# Reshaping an antibody against a Leptospira heavy metal-associated domain protein

The target, a heavy metal-associated domain protein from Leptospira (possibly just one domain of it): MYKIKLSGMTCDHCVKTVTRTIQSFDPTSKPSVDLSSQTAHFETAKDITTLSSKLEEEGYPVLSINKE

The starting antibody Fv, numbered sequentially along each chain: VH: QVQLVQSGAEVKKPGASVKVSCKASGYTFTDYFIHWVRQAPGQGLEWMGTINPDSGKTNYAQKFQGRVSMTRDTSTSTVYMELSSLRYEDTAVYYCARLAYIYDESRNTYYVDIFGYWGQGTLVTVSS VL: QSVLTQPASVSGSPGQSITISCTGTSSDVGGFNYVSWYQQHPGKAPKLMIYEVSKRPSGVSSRFSGSKSGNTASLTISGLQAEDEADYYCFSLAYNNARVFGGGTKLTVL

The predicted pose of the binder on its target:
Amino acid sequence: MYKIKLSGMTCDHCVKTVTRTIQSFDPTSKPSVDLSSQTAHFETAKDITTLSSKLEEEGYPVLSINKE
Amino acid sequence: QVQLVQSGAEVKKPGASVKVSCKASGYTFTDYFIHWVRQAPGQGLEWMGTINPDSGKTNYAQKFQGRVSMTRDTSTSTVYMELSSLRYEDTAVYYCARLAYIYDESRNTYYVDIFGYWGQGTLVTVSS
Amino acid sequence: QSVLTQPASVSGSPGQSITISCTGTSSDVGGFNYVSWYQQHPGKAPKLMIYEVSKRPSGVSSRFSGSKSGNTASLTISGLQAEDEADYYCFSLAYNNARVFGGGTKLTVL
Repeated sequence: MYKIKLSGMTCDHCVKTVTRTIQSFDPTSKPSVDLSSQTAHFETAKDITTLSSKLEEEGYPVLSINKE
Repeated sequence: QVQLVQSGAEVKKPGASVKVSCKASGYTFTDYFIHWVRQAPGQGLEWMGTINPDSGKTNYAQKFQGRVSMTRDTSTSTVYMELSSLRYEDTAVYYCARLAYIYDESRNTYYVDIFGYWGQGTLVTVSS
Repeated sequence: QSVLTQPASVSGSPGQSITISCTGTSSDVGGFNYVSWYQQHPGKAPKLMIYEVSKRPSGVSSRFSGSKSGNTASLTISGLQAEDEADYYCFSLAYNNARVFGGGTKLTVL
């Protein structure tokens, strides 16, 4: 289980975009994205560090990655 | 080992263009943005922009909009930064850089150093 | 905003504490919880000293601390030592996925 901290989420549309980006990265993930904490929680067997460029391209740079 | 190897020093006249290369190795080239940062003699660091090598999409600092072009060649794992209409104040060392994820075992967290890997720098001198 | 405002220079004696300010806007320092501080010795690449406003990387002395209030971030160095003499840059994420450095501060240890 990973918790990633992002920047730039300001509205519910941002949450949907981040959710879709994580699902495109790993279709088997079930991301939980929280606007107030600027975080996403999900599991993946893929290399989590390669997600950051995909999120940054959408305007949501990754600040940290915590493995829970 | 992540390496970013840049092209050699250049001397240019005002009004010319310069194109600096940055060859990446030791990782999957398309997985990480490449940033360009410059430092004029005796001056501070200045972020110029970034490129996503996977898509080729760029984001330029407003100061350089219209004068800078960043491109890449995925077959050679190389990014390029071209600066046009050169002025004397463009004399600087130009660096490419990539982020690094650094694991903090005590917090069980990867933190981000946005400029964790640097190229060796390319001196561009603008003189008549 | 293309440059965060830092004092051009600060100085202190060994053992003293000094603080370097970094002032931006609500579109960068004020609006993001990502302010970093880099130390640069002559001829060397910048070294990350503080990330996420106040966090220290492993291997960075506890003498270094960071904080933010409104649009201004601060780096504090306590117990000043000769090796702390360097240039210091703040850095922030900014609106429209931009990045911005401070103008830099030269720290002199007297």

Every structure and every verdict on binding here was a computed prediction, not a measurement.

## The VH loops and the target's helix and final strand

The first mutant combined VH Y32->S in CDR-H1 with VH N108->D in CDR-H3, and was predicted to be very harmful. VH Y32 had hydrogen-bonded to T49 on the target's helix, and VH N108 to the backbone of target K67. Serine has less reach than tyrosine, and aspartate lacks asparagine's side-chain donor, so either could have broken a bond. With no reliable pose for the mutant, that remained an inference.

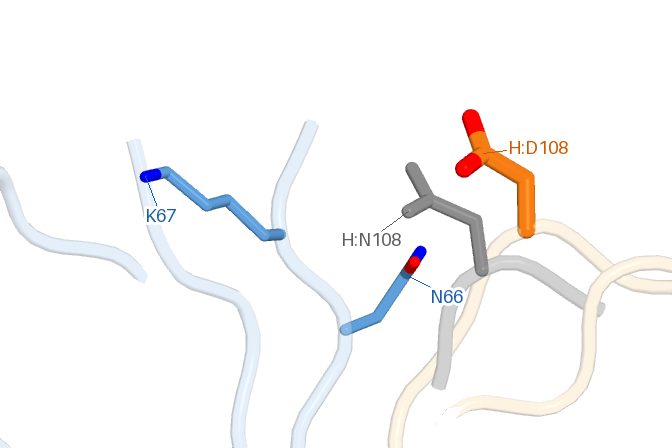
VH N108->D near target N66 and K67, with the old side chain in gray, the new one in orange and the target's residues in blue. Dashes in these pictures mark polar contacts in a single prediction; only those that persist from model to model count as bonds in the text.

Pairing VH S55->A in CDR-H2 with VL R99->K in CDR-L3 was predicted to be harmful. Both original residues faced acids on the helix: VH S55 hydrogen-bonded to target E57, and VL R99 formed a salt bridge with target E56. Alanine removed a hydroxyl, while lysine kept the charge with fewer donors. The pose was too uncertain to show which mattered.

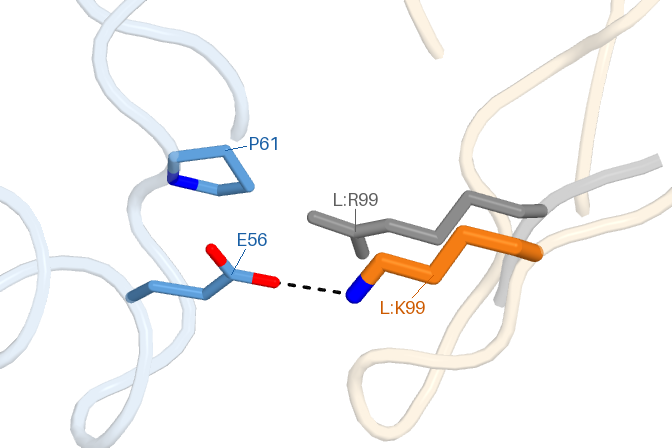
VL R99->K beside target E56 and P61.

Next came VH S55->Y with VH T109->M in CDR-H3, also predicted to be harmful. Tyrosine may have been too large to preserve serine's bond to target E57. VH T109 had only grazed target S64, I65 and N66, and no dependable model showed where methionine went.

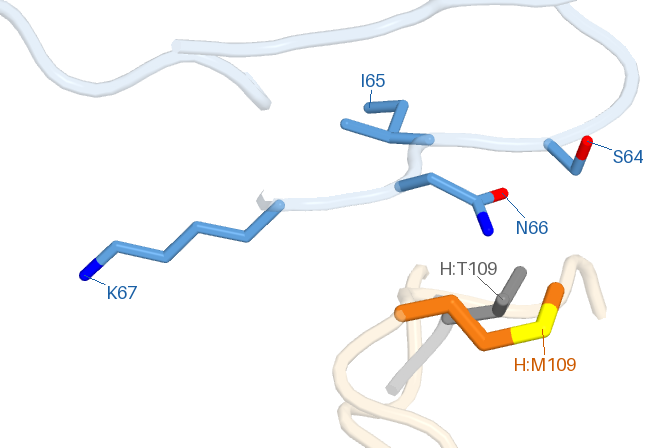
VH T109->M along target S64, I65, N66 and K67.

## CDR-L2 and the tip of CDR-H3

VH R107->K in CDR-H3 and VL E52->N in CDR-L2 were together predicted to be helpful. Where the arginine had only brushed target N66, VH K107 made a backbone hydrogen bond to it. VL N52 lay lightly against target L63, giving up glutamate's salt bridge with target K5, but VL K55 also no longer sat close to that like-charged K5. The new bond and reduced repulsion may have outweighed the lost bridge. This mutant became the parent sequence, the base for subsequent swaps.

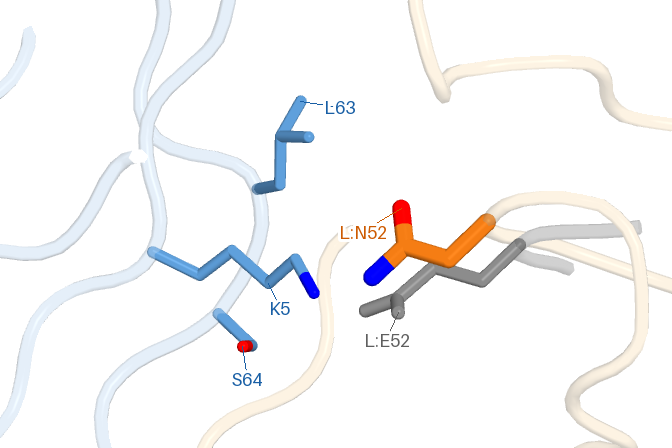
VL E52->N with target K5, L63 and S64.

## Along the helix and the neighboring strand

Swapping VH D31->T in CDR-H1 alongside VH Y101->N in CDR-H3 was predicted to be severely harmful. VH D31 had rested on target T50 and made a backbone hydrogen bond to S53. The VH Y101 ring had spanned helix and strand, covering target T49, S52 and I65. Asparagine probably could not fill that space, although the mutant could not be placed with confidence.

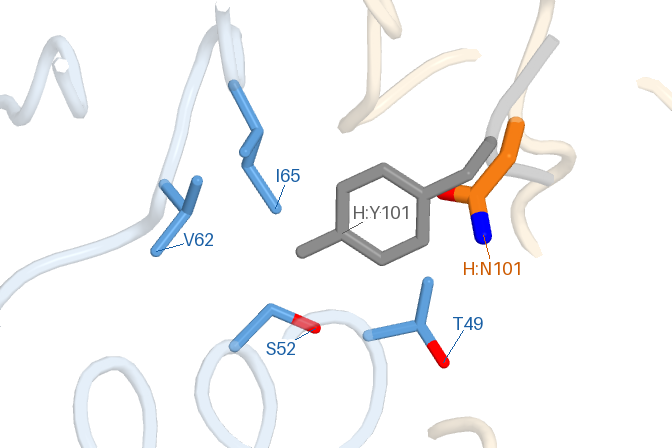
VH Y101->N among target T49, S52, V62 and I65.

A mutant carrying VH D31->S and VH N108->G was predicted to be harmful. VH S31 kept only faint contact with the helix. VH N108 had hydrogen-bonded to target N66 and K67 and packed against K67, whereas glycine merely skimmed N66. A more flexible loop tip plausibly cost more than new packing between VH Y32 and target T49 returned.

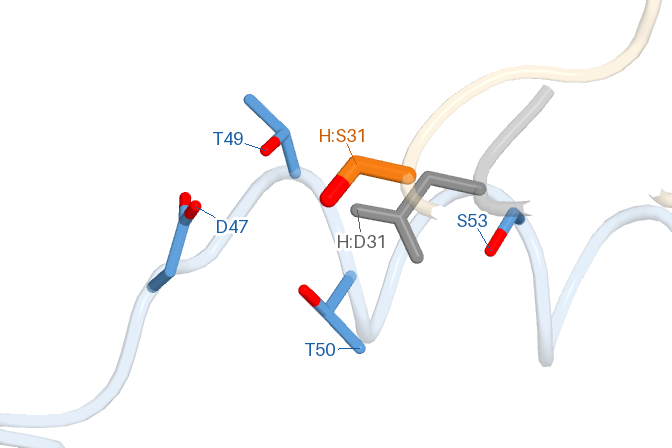
VH D31->S near target D47, T49, T50 and S53.

With VH N52->R in CDR-H2 and VL F32->Y in CDR-L1, the predicted effect was very harmful. VH N52 had hydrogen-bonded to target E57, while VL F32 had made glancing contact with target S7 and G8. Arginine offered a complementary charge but may have been too long for the site. No trustworthy pose emerged to check that.

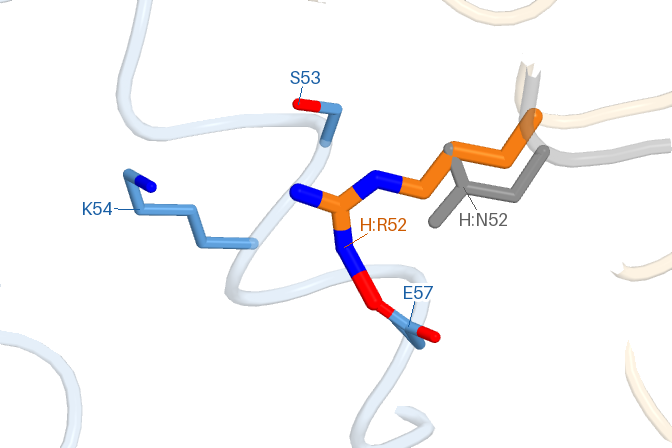
VH N52->R facing target S53, K54 and E57.

VH N52->H, joined by VH Y110->I in CDR-H3, was predicted to be harmful. Histidine bonded to and leaned on target S53, leaving E57. Isoleucine kept the backbone bond to target I65 but lost tyrosine's packing there, and VH Y101 came off I65 too. VL N97 traded its bond to the backbone of target E56 for packing against P61. Poorer coverage of either E57 or I65 could have explained the result.

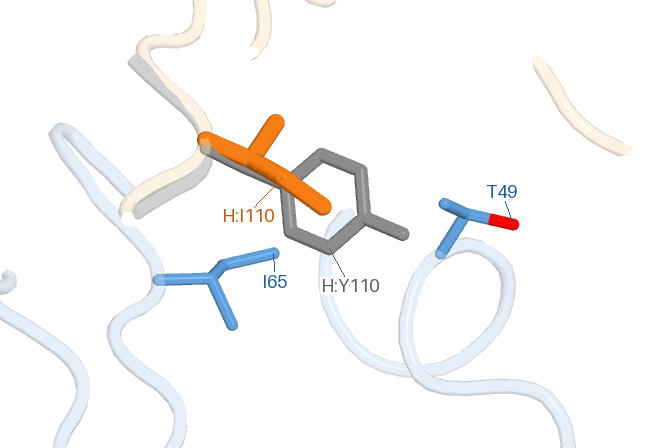
VH Y110->I beside target T49 and I65.

VH D31->S then returned with VH K107->S, a combination predicted to be helpful. The serines preserved the backbone bonds to target S53 and N66, respectively, and VH V112 gained a backbone-to-backbone bond with target L63. Several contacts disappeared: VH 31 with target T50, VH Y110's packing against I65, VL L93's against P61, and VH N108's backbone pairing with K67.

These mixed changes did not clearly explain the gain. Both swaps entered the parent sequence, which hinted that VH N108->G had been the problem in the earlier pairing.

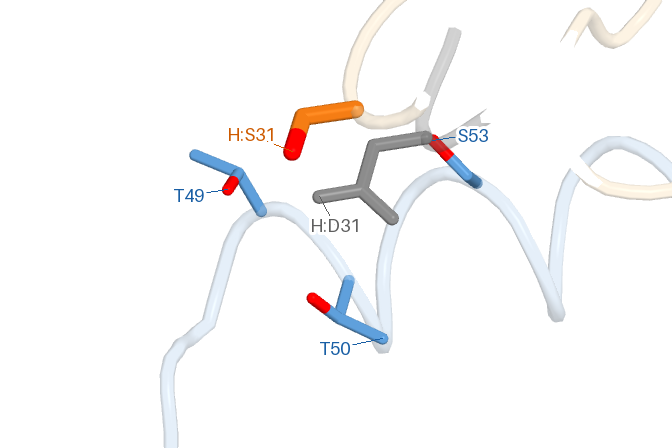
VH D31->S with target T49, T50 and S53.

## The VL loops and the surface from E56 to L63

Two CDR-L3 swaps, VL Y95->N and VL R99->K, were predicted to be harmful. Neither residue at VL 95 touched the target consistently, and lysine retained the salt bridge with target E56. However, VH V112 lost both its backbone bond and its packing with target L63, suggesting an indirect effect on how CDR-H3 sat.

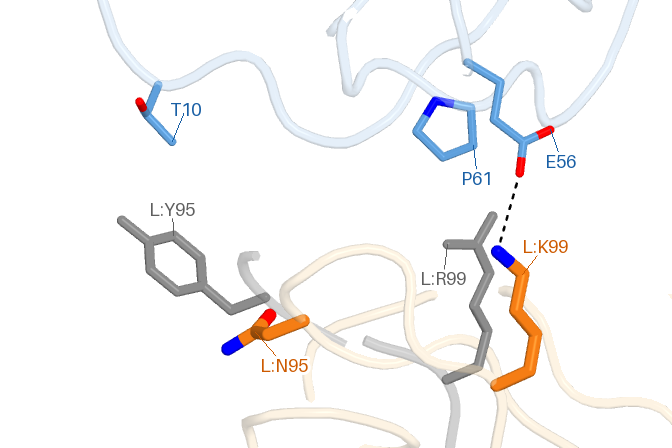
VL R99->K and VL Y95->N with target T10, E56 and P61.

For VH Y110->W plus VL Y34->I in CDR-L1, the predicted effect was helpful. Tryptophan maintained the backbone bond to target I65, and isoleucine packed against target L63 as tyrosine had. VL L93 regained target P61, while VL F32 lost its packing against S7. A branched aliphatic side chain may have suited the greasy L63, but neither swap was tested alone. Both joined the parent sequence.

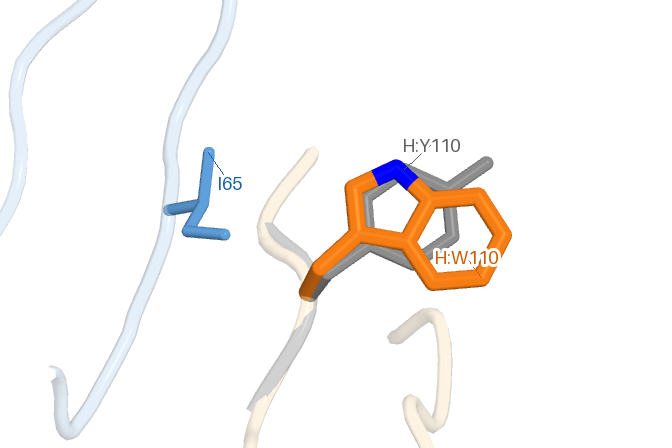
VH Y110->W next to target I65.

Combining VL L93->G with VL R99->K in CDR-L3 was predicted to be highly harmful. Lysine again held the bridge to target E56, but glycine had no side chain to replace leucine against P61. The pose shifted: CDR-H1 gained contacts with target T49 and T50, while CDR-H3 lost packing on S64 and I65 and its backbone bond to L63. The leucine may therefore have helped seat the whole antibody.

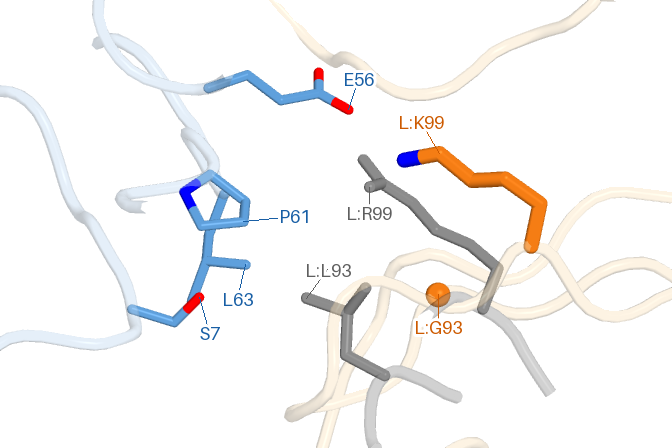
VL R99->K and VL L93->G among target S7, E56, P61 and L63.

## Where helix and strand meet

VH F33->K in CDR-H1, together with VH Y101->V, was predicted to be very harmful. Phenylalanine had lain across target S53, E56 and E57, and lysine exchanged that packing for a salt bridge with E56. Valine reached target T49 but not I65. Although VH N108 and W110 gained contacts, the backbone bond to target L63 and VL L93's packing on P61 were lost. An added charge pair apparently could not replace two aromatic surfaces.

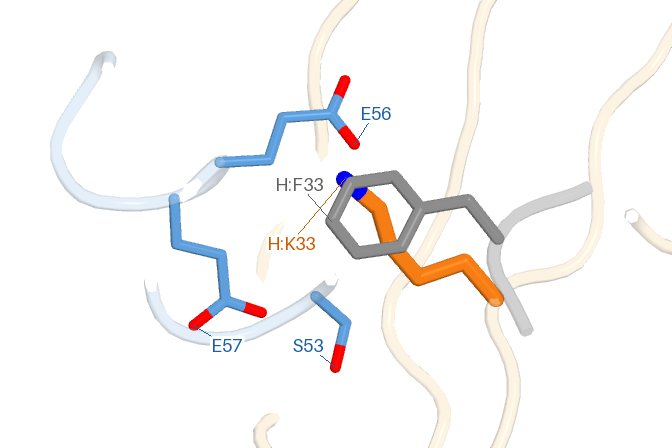
VH F33->K against target S53, E56 and E57.

The CDR-H3 pair VH Y101->N and VH V112->Q was predicted to be harmless, leaving things about level. Asparagine lost tyrosine's contacts with target T49 and I65. Glutamine gave up valine's packing on target L63 but kept the backbone bond, adding a hydrogen bond to S52 and packing against V62. Elsewhere, VH N108 regained backbone pairing with target K67, and VH D113 approached the like-charged target E56. Glutamine's reach may have compensated for the missing ring. The parent sequence stayed as it was.

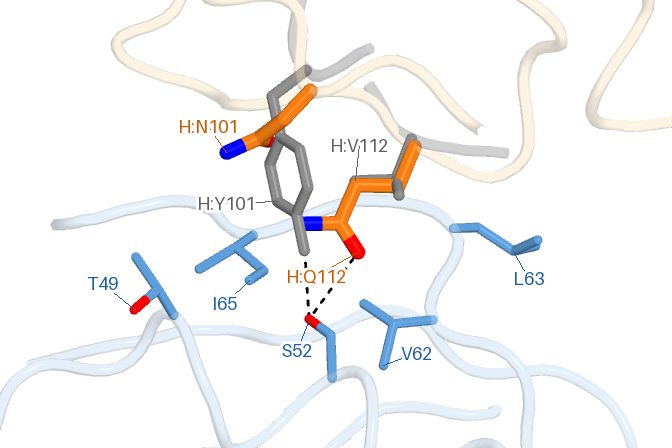
VH V112->Q and VH Y101->N with target T49, S52, V62, L63 and I65.

VL I34->Y with VL R99->N was predicted to be severely harmful, and gave no reliable pose. VL I34 had packed against target L63, as tyrosine had in earlier parent sequences. Suspicion thus fell mainly on the short, neutral asparagine, which could not reproduce arginine's salt bridge with target E56.

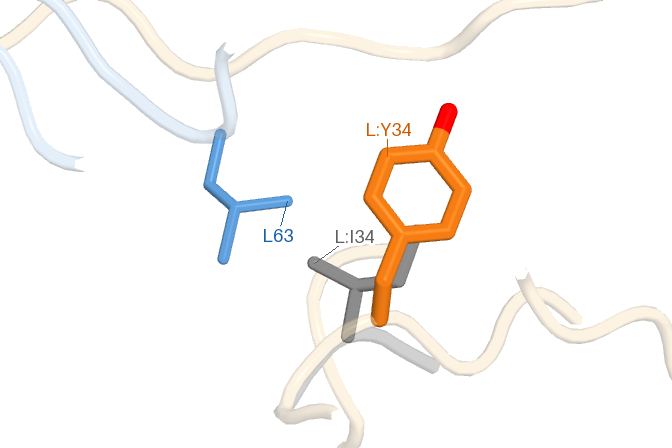
VL I34->Y beside target L63.

## The whole interface

The best design was the parent sequence established by VH Y110->W and VL Y34->I, which also carried VH D31->S, VH R107->S and VL E52->N relative to the start. It was predicted to bind far better than the starting antibody, with moderate confidence in the modeled interface.

Its sequence: VH: QVQLVQSGAEVKKPGASVKVSCKASGYTFTSYFIHWVRQAPGQGLEWMGTINPDSGKTNYAQKFQGRVSMTRDTSTSTVYMELSSLRYEDTAVYYCARLAYIYDESSNTWYVDIFGYWGQGTLVTVSS VL: QSVLTQPASVSGSPGQSITISCTGTSSDVGGFNIVSWYQQHPGKAPKLMIYNVSKRPSGVSSRFSGSKSGNTASLTISGLQAEDEADYYCFSLAYNNARVFGGGTKLTVL

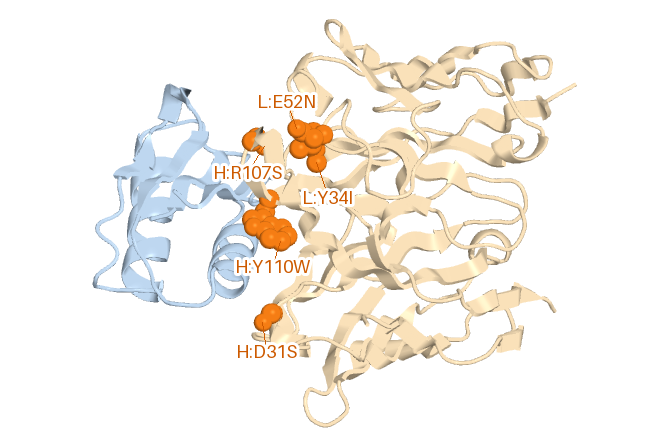
The final complex, with the target in pale blue, the antibody in pale orange and side chains that differ from the start as orange spheres.

So what did this target want? Because swaps came in pairs, the lessons for single positions were inferences. On the target's helix, the predictions favored an aromatic VH F33 over S53, E56 and E57, small polar VH N52 and S55 bonding to E57, and VL R99 bridging to E56. Between helix and strand, they favored VH Y101, whose loss was tolerated only alongside VH Q112.

Along target L63 to K67, they favored hydrogen bonds involving the CDR-H3 backbone, with asparagine at VH 108 and a large aromatic at VH 110. Serine sufficed at VH 31 and 107, where the backbone did the bonding. Target L63 and P61 were best served by hydrophobic partners, VL I34 and L93 respectively.

The predictions argued against bulky residues at VH 52 or 55, glycine at VH 108 or VL 93, replacing VL R99 even with lysine, and trading aromatic packing for an extra salt bridge.